Engineer: What is the target, and where does the binder sit?

Analyst: It is a pyridoxamine 5'-phosphate oxidase family protein from Gemmatimonadota, possibly just one domain. The site is an arginine-rich helix with neighbouring loops and part of a strand. All structures and binding outcomes here are predictions, with no affinity measurements behind them.

Engineer: The target sequence is: MQDLLQPARPLWATSQLPPLRTKESPMLCTDFVRIRELDPRDINAILARNLVGRLAFHRDELIDIVPLHYVYADRTIYGRTTTGGKLSGIDPDGTAVAFEVDEVISMTQWCSVLIHGTLQVFPADAEERQNAITAVRRLDRLARRDDPMPDRNQLFRITVDNLIGRAMG

The starting design, an 85-residue minibinder, is: SKEQLKRDKEEDRALLDEVYDLADEAEGMLKNGDLDLAAFRRIADAIERIGKRIKTPSSRSFFDLYFEEIKGMYRKAKRLARARQ

Folding the sequences together gives this model.
């Protein structure tokens, strides 16, 4: 008996190579690729090598998500944005946010870091502003600078309250 | 003209790259505990001279931020050097 009229072969089925293992092991019906939690070293590495993340925050009655350029150092996300953007109404004393960074190769090879943190648009003192300026310099060296707006001095930081890293593959 | 603005931005980009390199040098000095105040002053003076050549407003905005950075590094170096006495 063939299949075989099974038009419904799963996407991961016979026409695709198994991801990692395969031939030396006798297989059960399927081997599941498991999602694992990342340790702090892997989380820090993912945050350090990426420059774009997704910020989630409350705006009025909505939850909004925006992509942002960032640099990570010392449990803090730093960046700059234009004055008067979506972040302009954020409470100056800090606002609870989520921030996510990921790397996706395929359905079975990816990693993701979720940050629960506190967003501040204006660092509170001269030394914190200095740290933000230093971090953003590295970002500005890498980013394209086609925007002529002279007020692109709106610095922000997200201090980390909690980190959760997950990966598959 | 559009062509002149494009050339000015490209020239300013090269000037900003020089500023970034100087700021990296000063940052490295602080991280290594090298509190040579005369060296910080020379870096700040070099950055200031580059600033006189910046032509476009967008590049000026970036320059002003990084000139603020070097001045802050100098103040920090002075503070740390005094604390070592």
């Amino acid at each position: 008996m063939q299949d075989l009229l099974q038009p419904a072969r799963p996407l991961w089925a016979t026409s695709q190579l198994p991801p990692l293992r395969t031939k030396e092991s006798p297989m059960l019906c399927t081997d599941f690729v498991r999602i694992r939690e990342l340790d702090p070293r892997d989380i820090n590495a993912i945050l350090a090598r990426n420059l774009v993340g997704r910020l989630a925050f409350h705006r009025d009655e909505l939850i909004d998500i925006v992509p942002l350029h960032y640099v990570y150092a010392d449990r803090t996300i730093y960046g700059r944005t234009t004055t008067g953007g979506k972040l302009s109404g954020i409470d100056p004393d800090g606002t609870a946010v989520a921030f996510e960074v990921d790397e996706v190769i395929s359905m079975t090879q990816w990693c993701s870091v979720l940050i629960h943190g506190t967003l501040q648009v204006f660092p509170a003192d001269a030394e914190e502003r200095q740290n933000a300026i230093t971090a953003v310099r590295r970002l500005d060296r890498l980013a394209r600078r086609d925007d002529p707006m002279p007020d692109r001095n709106q610095l922000f930081r997200i201090t980390v309250d909690n980190l959760i890293g997950r990966a598959m593959g | 003209s559009k062509e002149q603005l494009k050339r000015d931005k490209e020239e300013d980009r090269a000037l900003l790259d020089e500023v970034y390199d100087l700021a990296d040098e000063a940052e490295g000095m602080l991280k290594n505990g090298d509190l040579d105040l005369a060296a910080f002053r020379r870096i700040a003076d070099a950055i200031e001279r580059i600033g006189k050549r910046i032509k476009t407003p967008s590049s000026r905005s970036f320059f002003d931020l990084y000139f603020e950075e070097i001045k802050g590094m100098y103040r920090k170096a002075k503070r740390l050097a005094r604390a070592r006495q």

What happens with aspartate in place of the binder's Tyr20 and arginine in place of its Ser61?

Analyst: Predicted binding is weaker. Tyr20, on the binder's first helix, lies against target Arg137, Asp140 and Arg141, hydrogen-bonding to the Arg141 backbone. Ser61, on the third helix, only grazes the loop around target Arg152, which might repel another arginine. The mutant has no reliable placement, so the cause is uncertain.

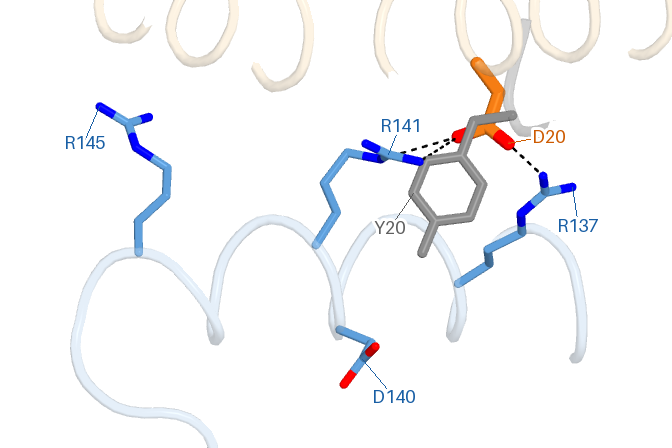
Aspartate in place of Tyr20 near target Arg137, Asp140, Arg141 and Arg145, with the old side chain gray, the new orange and target residues blue. These views use one predicted model apiece and draw its polar contacts as dashes; the text goes by what most predictions agree on, which may be fewer bonds.

Engineer: And isoleucine in place of both Glu27 and Ser61?

Analyst: That is predicted to impair binding greatly. Glu27, on the first helix, forms salt bridges with target Arg137 and Arg138. Isoleucine has no charge to offer them, which may explain why no dependable pose emerges.

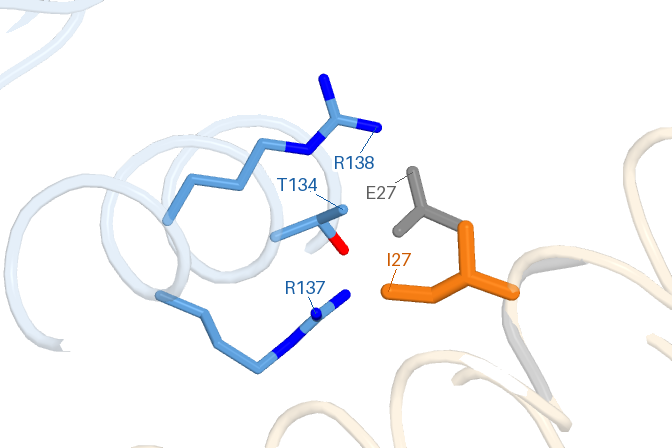
Isoleucine in place of Glu27, overlaid on the earlier pose near target Thr134, Arg137 and Arg138.

Engineer: What about tryptophan in place of Ser59 and leucine in place of Glu69?

Analyst: Predicted binding is far weaker, with no settled pose. Both sit on the third helix. Ser59 makes no lasting contact, but Glu69 hydrogen-bonds to target Gln130 and Thr134 and pairs with Arg137. Leucine's side chain cannot supply such polar links.

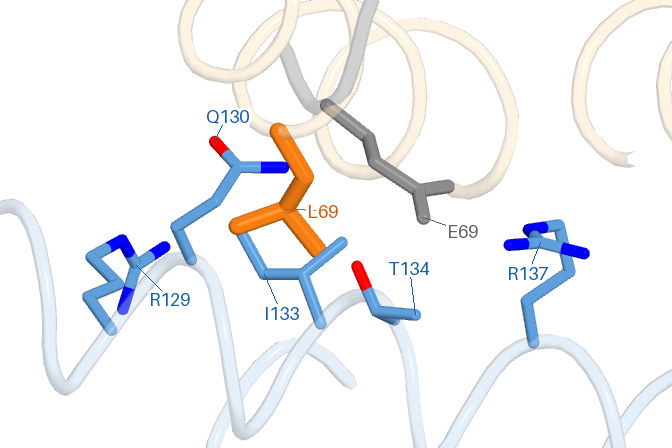
Leucine in place of Glu69, overlaid on the earlier pose near target Gln130, Thr134 and Arg137.

Engineer: Suppose aspartate in place of Tyr20 comes with phenylalanine in place of Met73?

Analyst: Predicted binding is stronger, and this mutant becomes the running best. Asp20 trades the backbone hydrogen bond for salt bridges with target Arg137 and Arg141. On the third helix, Phe73 rests against target Gln130, which methionine only brushed. Since Asp20 also appears in a losing mutant, its partner swap seems to matter.

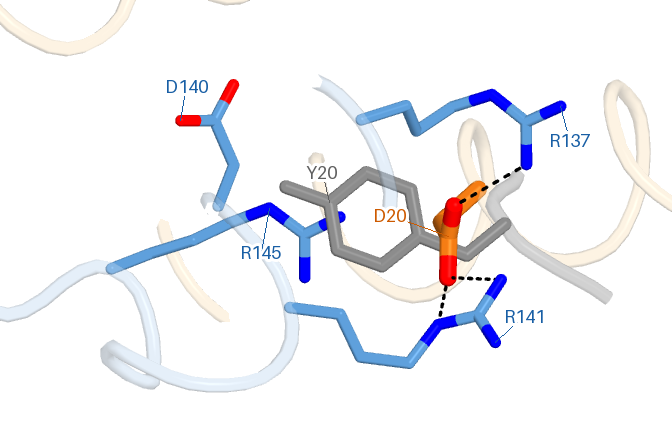
Aspartate in place of Tyr20, near target Arg137, Arg141 and Arg145.

Engineer: From there, proline in place of Glu27 and isoleucine in place of Leu65?

Analyst: The pair is predicted to impair binding severely, leaving the placement unresolved. Proline removes the salt bridge to target Arg137 and may distort the first helix. Leu65, on the third, touches target Ile133 and Leu155, where isoleucine's different branching might fit less well.

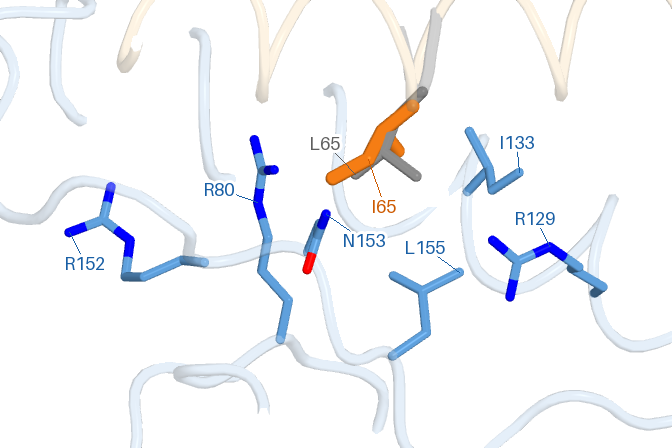
Isoleucine in place of Leu65, overlaid on the earlier pose near target Ile133 and Leu155.

Engineer: How about glutamate in place of Asp17 and leucine in place of Asp24?

Analyst: Predicted binding is much weaker, without a trustworthy pose. Both lie on the first helix. Asp17 has no regular partner, whereas Asp24 bridges target Arg137 and Arg141, so losing its charge is the likelier cause.

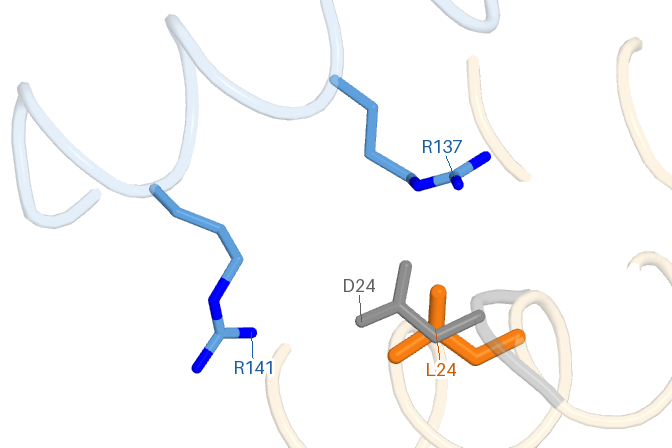
Leucine in place of Asp24, near target Arg137 and Arg141.

Engineer: And tryptophan in place of both Arg13 and Glu27?

Analyst: This mutant's predicted binding is far weaker. Arg13, early in the first helix, leans on target Arg144 and Arg145, while Glu27 pairs with Arg137. Added bulk or the missing salt bridge could explain the uncertain docking.

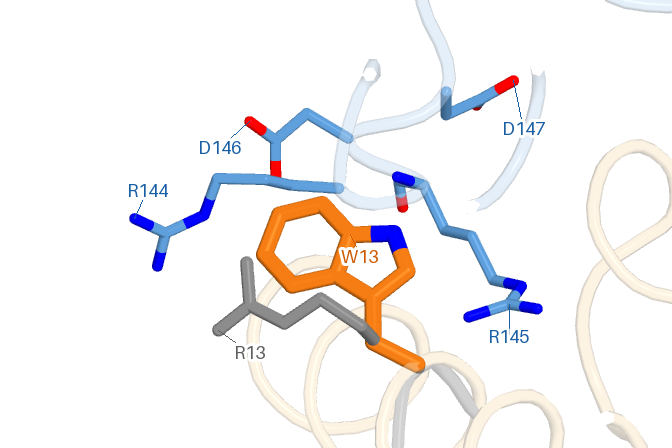
Tryptophan in place of Arg13, overlaid on the earlier pose near target Arg144 and Arg145.

Engineer: What does glutamate in place of Ser58 do, with alanine in place of Leu65?

Analyst: Predicted binding is about the same, so the running best stays. The pose changes, though. Ser58, on the third helix, touches target Pro150, whereas Glu58 hydrogen-bonds to the backbone of target Leu51 and Val52. Ala65 leaves Ile133 and Leu155 and just skims Leu142 and Arg145. This says little about alanine in the original pose.

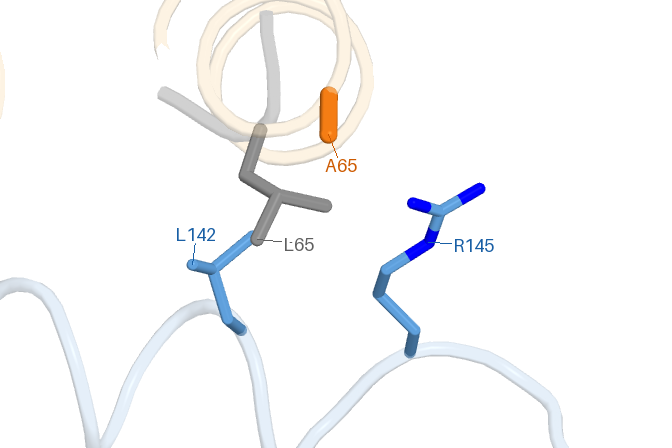
Alanine in place of Leu65 near target Leu142 and Arg145, with the old binder overlaid on the new pose.

Engineer: Next, leucine in place of Phe62 and alanine in place of Glu69?

Analyst: Together they are predicted to impair binding heavily, and no firm pose results. Phe62, on the third helix, sits against target Arg80 and Asp140. Leucine offers less surface there, while alanine strips away Glu69's links to Thr134 and Arg137.

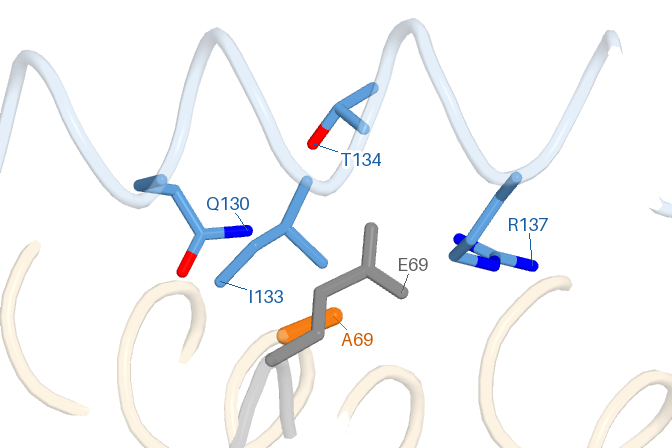
Alanine in place of Glu69, near target Gln130, Ile133, Thr134 and Arg137.

Engineer: And phenylalanine in place of both Leu16 and Asp24?

Analyst: Predicted binding is much weaker, and the placement is unclear. Leu16, on the first helix, has no consistent target contact. A ring at position 24 probably cannot make up for the salt bridges to target Arg137 and Arg141.

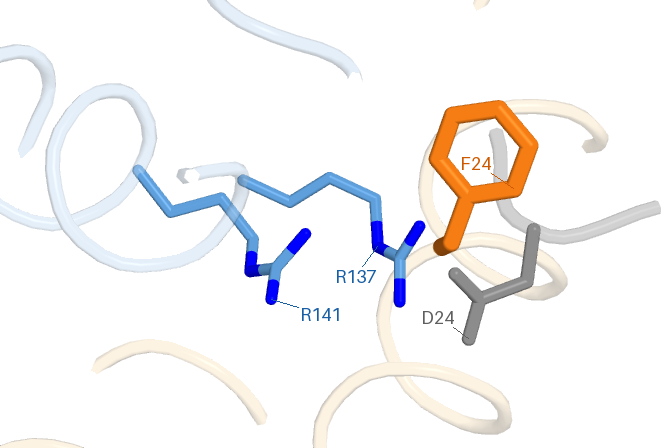
Phenylalanine in place of Asp24, near target Arg137 and Arg141.

Engineer: What about isoleucine in place of Lys9 and valine in place of Phe62?

Analyst: Predicted binding is essentially unchanged, and neither swap is kept. Position 9, on the first helix, stays clear of the target. Val62 hardly reaches target Arg80 and Asp140, while binder Asp17 gains contact with target Arg144. The ring seems dispensable, which points toward Ala69 as the earlier problem.

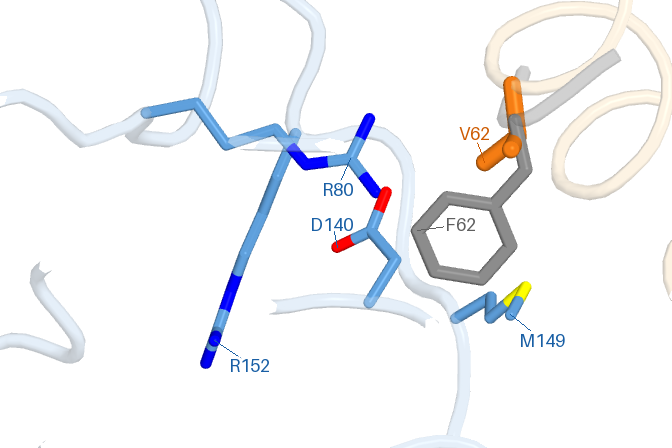
Valine in place of Phe62, near target Arg80, Asp140 and Met149.

Engineer: How does lysine in place of Ala23 fare, with asparagine in place of Tyr66?

Analyst: Those swaps are predicted to impair binding sharply, with no convincing pose. Ala23, on the first helix, nestles against target Arg137, where lysine would add bulk and like charge. Tyr66, on the third, touches Arg137 and hydrogen-bonds to Asp140, which the shorter asparagine may not reach.

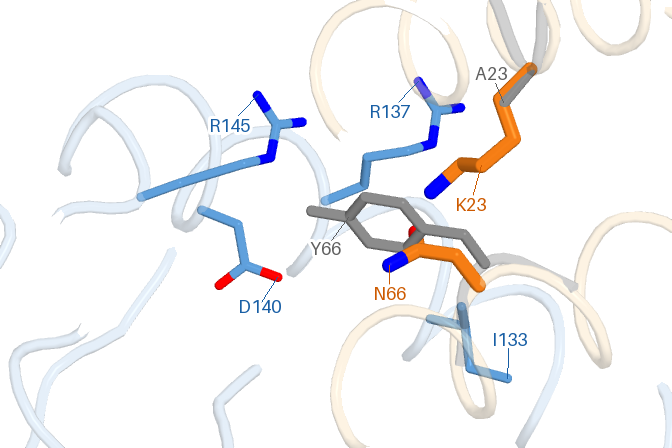
Asparagine in place of Tyr66 and lysine in place of Ala23, overlaid on the earlier pose near target Arg137 and Asp140.

Engineer: And lysine in place of Arg13, with arginine in place of Tyr66?

Analyst: This is predicted to improve binding, and both swaps enter the running best. Arg66 turns the hydrogen bond with target Asp140 into a salt bridge and hydrogen-bonds to the Ile133 backbone. That plausibly outweighs having Arg137's positive charge nearby. Lys13 only brushes target Arg144, and binder Asp20 loses its bridge to Arg137. Neither swap is tested alone.

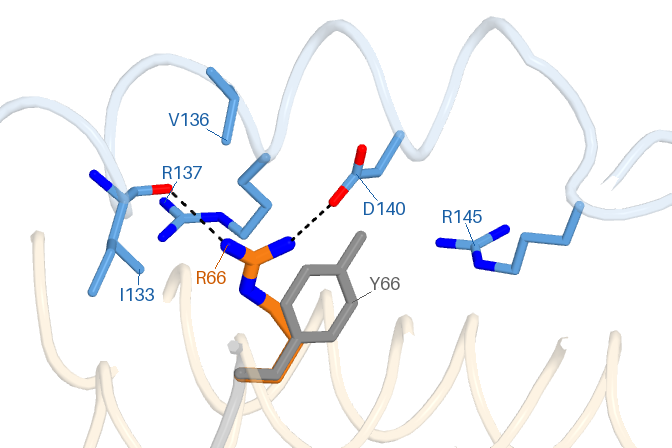
Arginine in place of Tyr66, near target Ile133, Arg137 and Asp140.

Engineer: Then arginine in place of Asp20 and glycine in place of Asp24?

Analyst: Predicted binding is far weaker, with docking left in doubt. These acids pair with target Arg137, Arg141 and Arg145 between them. The mutant removes both and adds a positive charge, and glycine may also loosen the helix.

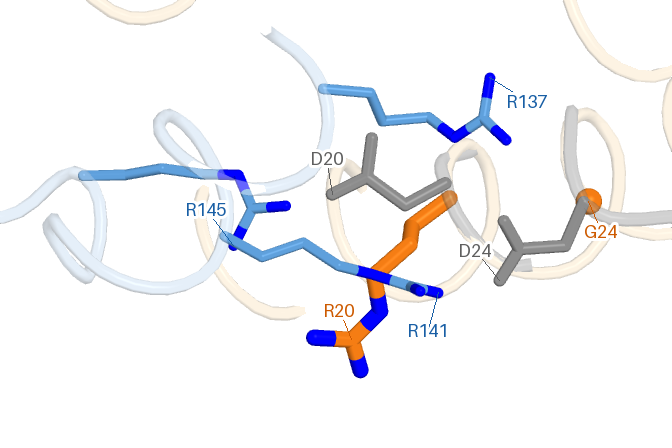
Arginine in place of Asp20 and glycine in place of Asp24, overlaid on the earlier pose near target Arg137, Arg141 and Arg145.

Engineer: What about tyrosine in place of Asp20 and proline in place of Ser58?

Analyst: Predicted binding is stronger, making this the running best. Tyr20 gives up salt bridges to target Arg141 and Arg145 but regains contact with Asp140 and the Arg141 backbone. Pro58 rests on target Pro150, where serine now lacks steady contact. Either close fit could account for the gain.

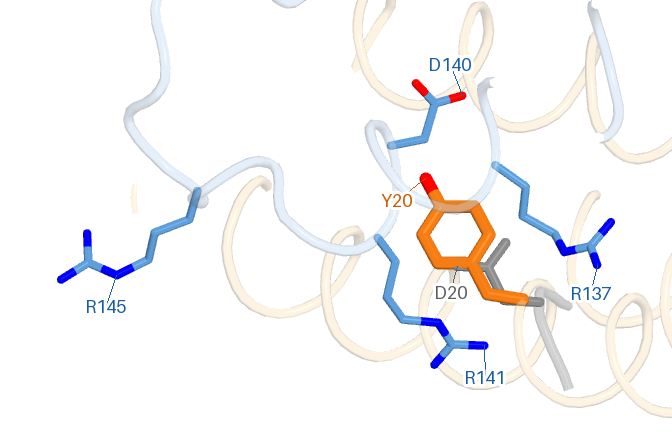
Tyrosine in place of Asp20, near target Arg137, Asp140 and Arg141.

Engineer: And tyrosine in place of Asp17, with arginine in place of Glu68?

Analyst: The mutant is predicted to impair binding greatly and lacks a reliable pose. Asp17 scarcely meets target Arg141. Glu68, on the third helix, pairs with target Arg129 and touches Ile133, so reversing its charge probably brings repulsion.

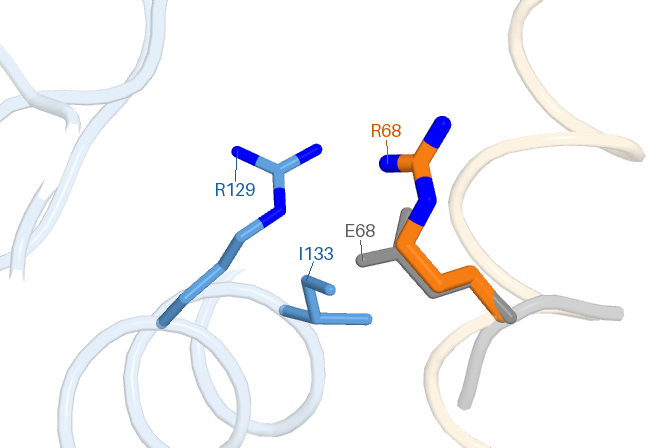
Arginine in place of Glu68, overlaid on the earlier pose near target Arg129 and Ile133.

Engineer: Which design is best overall?

Analyst: The one carrying Lys13, Pro58, Arg66 and Phe73, with Tyr20 restored. Its predicted binding is much stronger than the starting design's, and its interface is confidently modelled. Its sequence is: SKEQLKRDKEEDKALLDEVYDLADEAEGMLKNGDLDLAAFRRIADAIERIGKRIKTPPSRSFFDLRFEEIKGFYRKAKRLARARQ

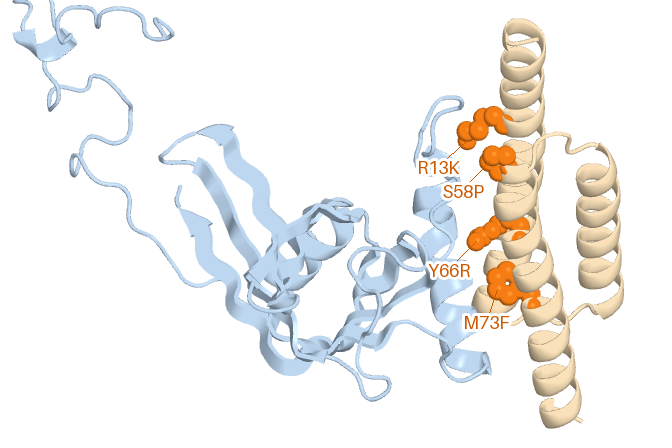
The final complex, with the target pale blue, the binder pale orange and side chains that differ from the start as orange spheres.

Engineer: So what does this target want from a binder?

Analyst: The predictions favor acids at binder positions 24, 27, 68 and 69, facing target Arg129, Arg137 and Arg141. They favor a long, positive side chain at 66 for target Asp140 and a small one at 23 beside Arg137. Tyr20, Pro58 and Leu65 supply close contacts in the best design, though position 20 can also take aspartate and 62 tolerates valine. Because the swaps come in pairs, each preference is an inference. The clearest thing to avoid is removing or reversing those four acids, since every mutant that does so has far weaker predicted binding.